The surface that this binder covers is mostly β-sheet, along with the loop joining two of its strands. It belongs to a UPF0029 domain-containing protein from Burkholderiaceae, and the sequence here may be a single domain of it. Small alanine, glycine and serine residues lie among charged side chains and a few larger hydrophobic ones.

Target sequence: MRAYTDAIANAMQSAQRVERIAYTELAIEIDYSDETRVRHWLDQHGHTLAASAYGMKVGLVVRLPASTEASARNELRDLTHGRGVFRDVE

The starting design is a helical minibinder of 68 residues: SRRLRKRMRVLLSFLRRGVEQGAYKSERRLARSFGRVVEQLKDEMDEDDERYLQELFEEVRRHFRALQ

Here is the predicted structure of the unmutated complex.
Amino acid sequence: MRAYTDAIANAMQSAQRVERIAYTELAIEIDYSDETRVRHWLDQHGHTLAASAYGMKVGLVVRLPASTEASARNELRDLTHGRGVFRDVE
Amino acid sequence: SRRLRKRMRVLLSFLRRGVEQGAYKSERRLARSFGRVVEQLKDEMDEDDERYLQELFEEVRRHFRALQ
């Protein structure tokens, strides 16, 4: 009896943790020359491109787990060689 | 929702910066770019969201006209 109850409790805890992944949206403007590399990076990490806008630069809105935001900012800055400009909106 | 409205503000800020940088040769081209924003969001918007997005675009359009 206790073994089955513990297994159910563990499964429910795991499901609750998965359902509580907090997501955030990260906005960046990049040069057109960087777009393919950035899109490849998104695919490699399984991040979602929520929206885009094309003007003089490419505007991207990326949806990713909030816990990965800091590392994503660093990586995107590196792969755009500092040309990418983050656009935070409140 | 709040997240959708924030995304709208970001997307329209991209358009506004494009206006300031001379990315749009005409108001028709600006409107075409807005149409692509609408296409990306249409399945997530209710009537109030659509009105909000349109209001954001009207401000960008007014800005475009002021710079002509």

All structures and outcomes here come from computation, not from experiment. Each round mutates the template, meaning the best design so far. At the outset, the prediction cannot place the binder on the target with confidence.

Round 1 makes S33Q in helix 2, which is predicted to be helpful. The binder now takes a defined position, with Gln33 just brushing the target's Tyr54. Glutamine reaches farther than serine and generally suits a helix better, but so light a contact does not explain the gain. S33Q enters the template.

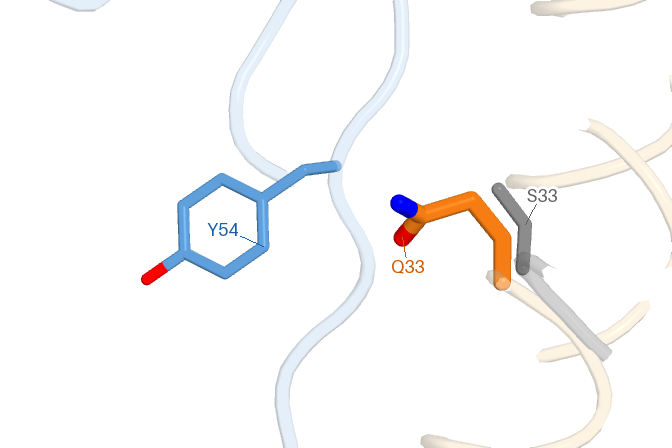
S33Q beside target Tyr54, with the old side chain in gray, the new one in orange and the target in blue. In every panel, a dashed line is a polar contact in that particular model; the discussion ignores those that don't recur across predictions.

Round 2 pairs R9H with R17M in helix 1, and the variant scores far below the template. Binder Arg9 only grazes target Val89 and Glu90, whereas Arg17 forms a salt bridge with target Glu29 and rests against target Arg87 despite their like charges. The variant has no reliable placement. Losing the salt bridge is a plausible cause, but the two mutations cannot be separated.

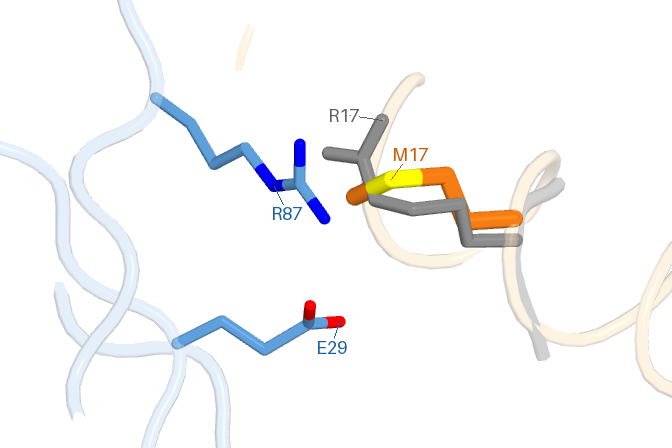
R17M with target Glu29 and Arg87.

In round 3, L15K in helix 1 is predicted to destabilize the complex severely. Leu15 lightly touches target Ala53, and with lysine the binding mode becomes uncertain. A charged group is probably hard to accommodate beside this small nonpolar residue.

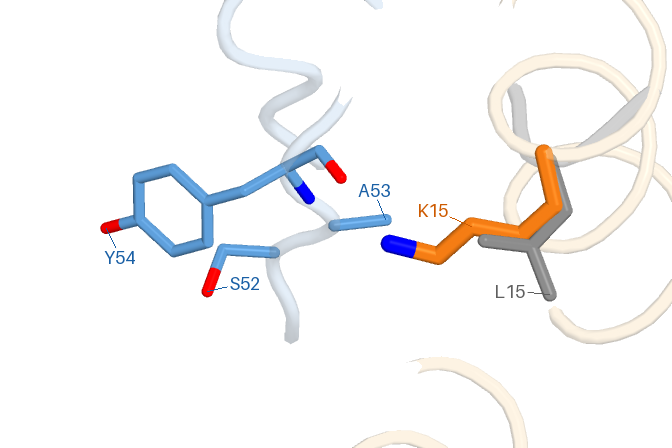
L15K overlaid on the template's pose, near target Ser52, Ala53 and Tyr54.

Round 4 tries Q21I at the end of helix 1 and comes out far behind in the prediction. Gln21 lies against Met56 in the target's loop, while the isoleucine variant finds no settled position. A hydrophobic neighbor does not guarantee that a hydrophobic replacement fits: isoleucine is shorter and β-branched, and may lack the reach or flexibility needed.

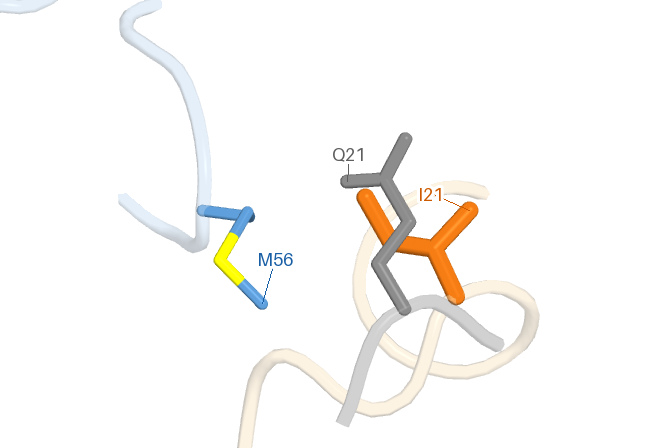
Q21I next to target Met56.

With R7F in helix 1, the round 5 variant is expected to be a much weaker binder. Arg7 makes a salt bridge to target Glu25. Phenylalanine offers that carboxylate no partner, which may be why the binder can no longer be placed with confidence.

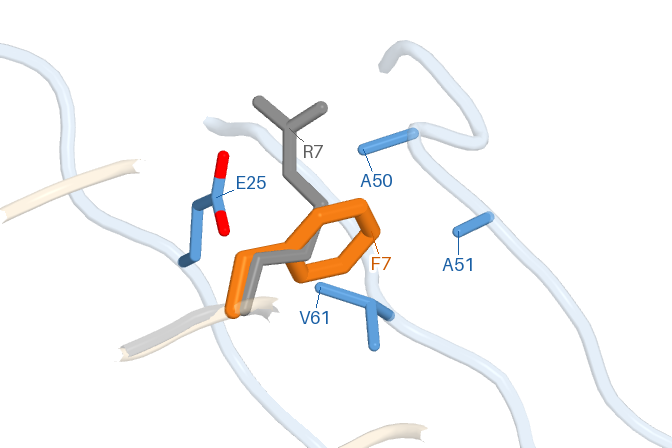
R7F overlaid on the template's pose, with target Glu25, Ala50, Ala51 and Val61.

Round 6 combines F14I and R17N in helix 1, a pair predicted to be very harmful. The Phe14 ring lies across the target's sheet, against Glu29, Ala53, Gly59, Leu60 and Arg87. Isoleucine covers less surface, and asparagine cannot replace the salt bridge from Arg17 to target Glu29. Either loss could account for the absence of a defined complex.

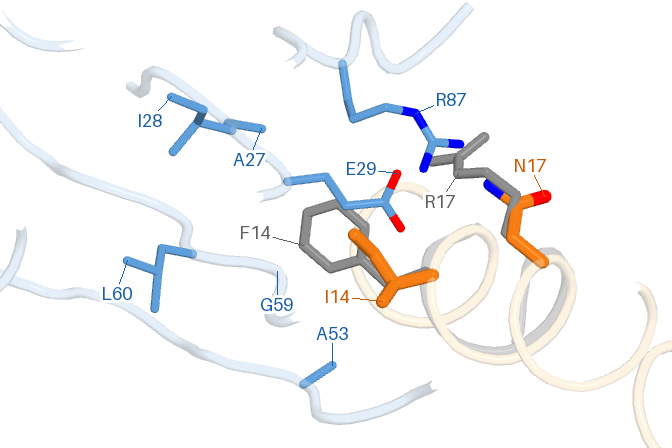
F14I and R17N among target residues including Glu29, Ala53, Gly59 and Arg87.

Round 7 introduces S13N and L15N in helix 1 and scores below the template. Ser13 skims target Val89, as Leu15 does target Ala53, and the variant's placement is uncertain. Asparagine is polar and a poor helix former, so the cost could come from either site.

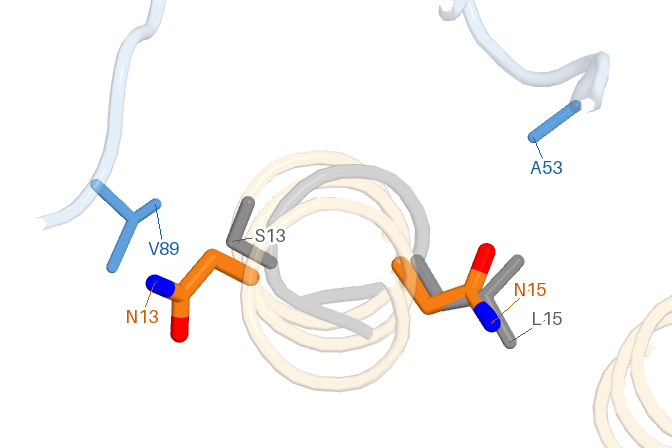
S13N and L15N with target Ala53 and Val89.

In round 8, L15F is predicted to stabilize the complex greatly. Where leucine hardly reaches target Ala53, phenylalanine packs against it. Alanine's small side chain plausibly leaves room for a broad nonpolar ring, a reading consistent with the lysine and asparagine results. Nearby contacts shift too: binder Gln40 gains a hydrogen bond to target Ser52 and leaves Ala51, while binder Leu11 loses its packing against Ser52. L15F is carried forward.

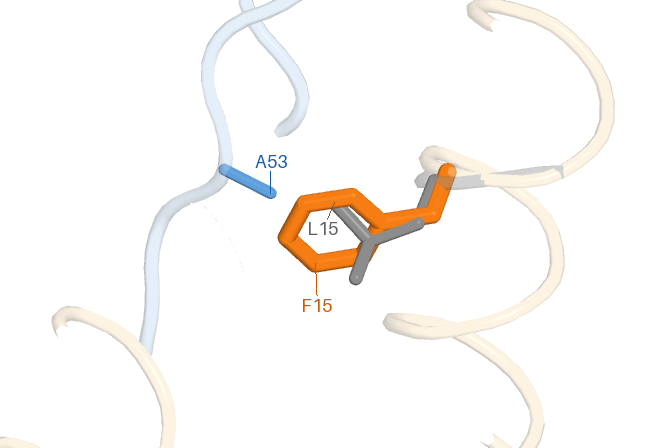
L15F beside target Ala53.

Round 9 makes L11A in helix 1, and the design falls far behind in the prediction. Leu11 covers target Ala51 and Val61, and the alanine variant has no dependable binding mode. A methyl group is probably too short to span this hydrophobic patch.

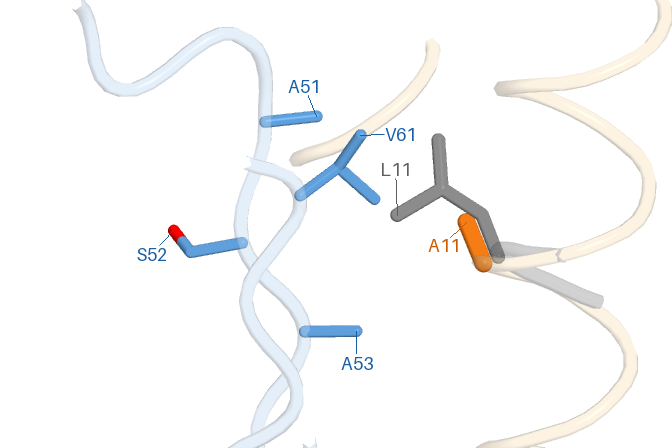
L11A overlaid on the template's pose, with target Ala51, Ser52, Ala53 and Val61.

Round 10 joins R3K in helix 1 with Q40R in helix 2, and together they are predicted to be harmful. Arg3 hydrogen-bonds to the backbone of target Tyr23 and rests on Glu25, though close to the target's positive Arg63. Lys3 keeps the charge but only grazes Tyr23 and Glu25. Gln40 hydrogen-bonds to the backbone and side chain of target Ser52, which Arg40 scarcely meets. Both sites lose hydrogen bonds, so neither takes the blame alone.

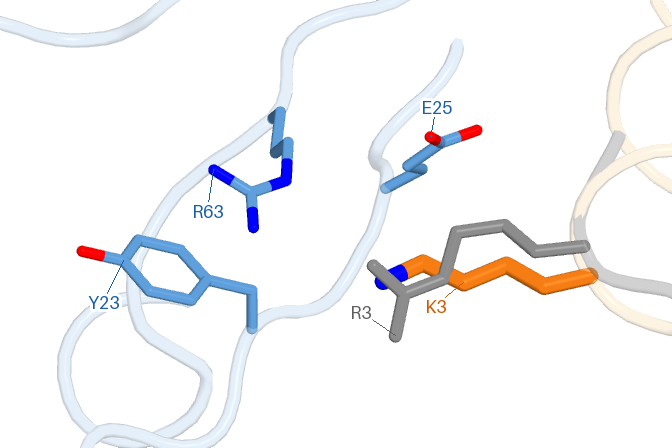
R3K with target Tyr23, Glu25 and Arg63.

V37Y in helix 2, the mutation of round 11, scores far below the template. Val37 lightly touches target Ser52 and Ala53. Tyrosine packs against Ala53, and binder Arg7 and Val10 gain contacts with target Ala51 and Val61, respectively. However, binder Phe15 comes off Ala53, and binder Tyr24 loses both its hydrogen bond to the backbone of target Tyr54 and its packing against Gly55. The added bulk seems to displace more valuable contacts than it makes.

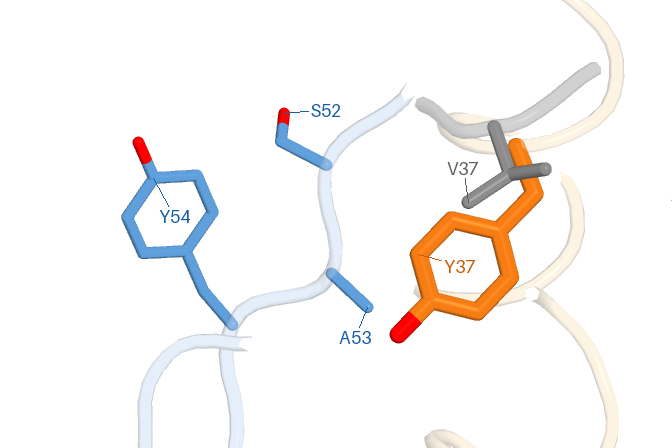
V37Y near target Ser52, Ala53 and Tyr54.

Round 12 makes F15Y and Y24F, giving what is expected to be a weaker binder. Tyr15 still sits on target Ala53. In the binder's loop, Phe24 lacks a hydroxyl, loses the hydrogen bond to the backbone of target Tyr54, and only brushes Tyr54 and Gly55. Binder Gln40 also loses a hydrogen bond to target Ser52, while binder Arg7 gains contact with target Ala51. The missing hydrogen bonds are a likely cause, although neither mutation is tested alone.

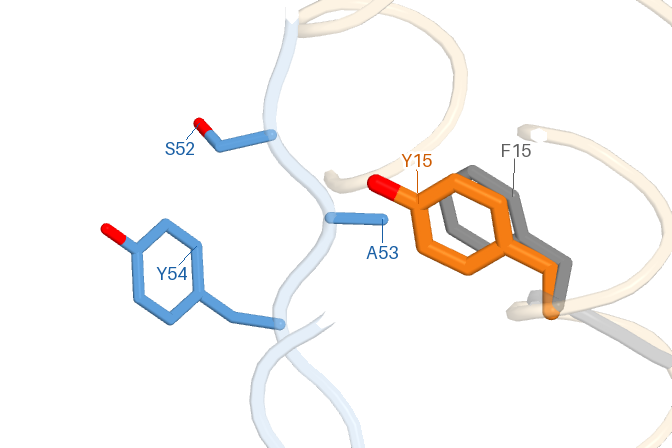
F15Y with target Ser52, Ala53 and Tyr54.

Round 13 combines R3Q and V10I in helix 1 and comes out ahead in the prediction. Gln3 stays against target Glu25, giving up the hydrogen bond to Tyr23 but removing a positive charge near Arg63. Position 10 moves from target Val89 to Ala27 and Asp88, and binder Phe14 loses contact with target Leu60. Either reduced repulsion or new packing could be responsible. Both mutations join the template.

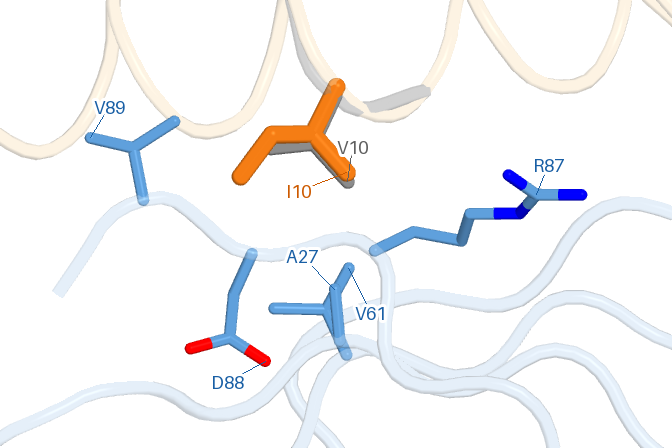
V10I among target Ala27, Val61, Arg87, Asp88 and Val89.

Round 14 applies the reversal I10V, which is predicted to be harmless, with essentially no change. Val10 returns to target Val89, and binder Phe14 regains target Leu60. Since either side chain serves, the previous gain appears to come from R3Q, probably through relief of charge repulsion. The template keeps Ile10.

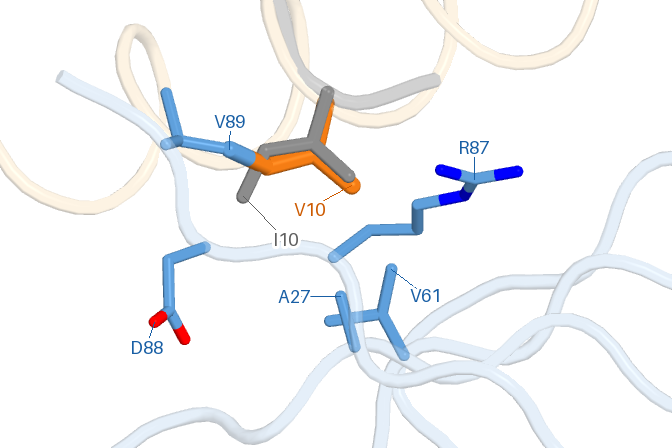
I10V among target Ala27, Val61, Arg87, Asp88 and Val89.

In round 15, Q40M in helix 2 is predicted to destabilize the complex strongly. Methionine is similar in size to glutamine but has no amide to hydrogen-bond with target Ser52, and the binder's position becomes uncertain. Together with the arginine variant, this suggests that the site needs a precise polar fit.

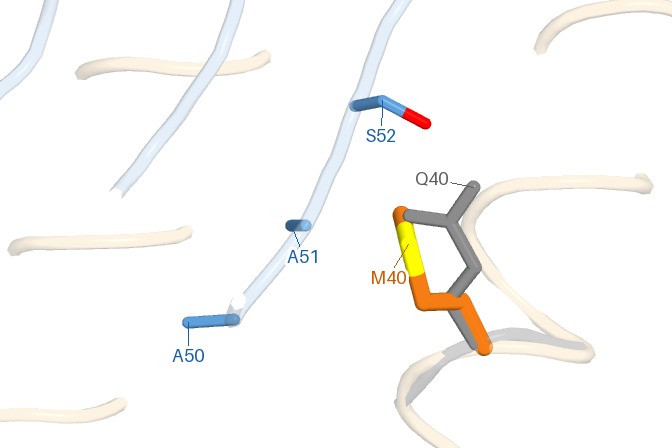
Q40M overlaid on the template's pose, with target Ala50, Ala51 and Ser52.

Round 16 makes L12A in helix 1 and scores above the template. Neither side chain has a consistent contact with the target, and elsewhere binder Leu11 loses its packing against target Val61. The contacts do not explain this improvement. L12A is kept.

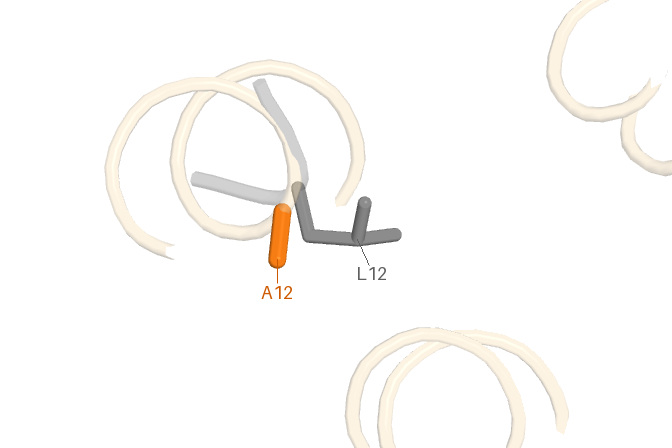
L12A, with no target residue close enough to be drawn.

The best design overall carries R3Q, V10I, L12A, L15F and S33Q. It has a confidently predicted interface and is expected to be a much stronger binder than the starting design.

Final sequence: SRQLRKRMRILASFFRRGVEQGAYKSERRLARQFGRVVEQLKDEMDEDDERYLQELFEEVRRHFRALQ

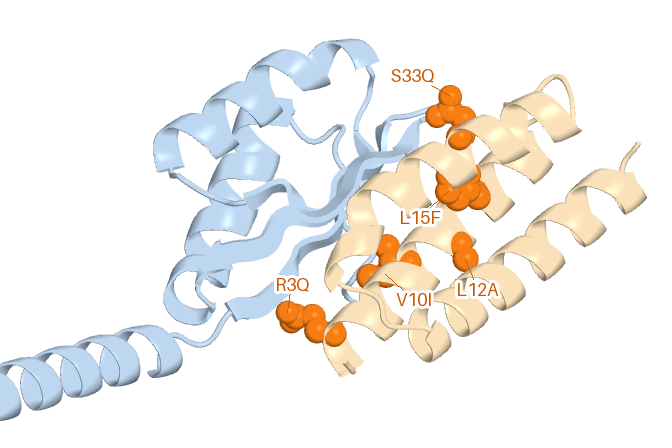
The final complex, with the target in pale blue, the binder in pale orange and the mutated side chains as orange spheres.

Against this target, the predictions favor large nonpolar side chains laid over the small residues of the sheet. Binder Leu11 covers target Ala51, Phe15 covers Ala53, and Phe14 spreads over Ala53, Gly59 and the nearby loop. Valine and isoleucine both suit binder position 10.

Around that core, the predictions favor matched polar groups. Binder Arg7 and Arg17 pair with target Glu25 and Glu29, the amide of binder Gln40 bonds to target Ser52, and binder Tyr24 bonds to the backbone of target Tyr54. Neutral glutamine is preferred at position 3, near target Arg63, and at position 21, against target Met56. Binder Ala12 and Gln33 are also favored, for reasons that remain unclear.

The changes to avoid, by these predictions, are removing the salt bridges or the hydrogen bonds of positions 24 and 40, shrinking position 11, placing a positive charge at position 15, and crowding the interface with a large ring at position 37.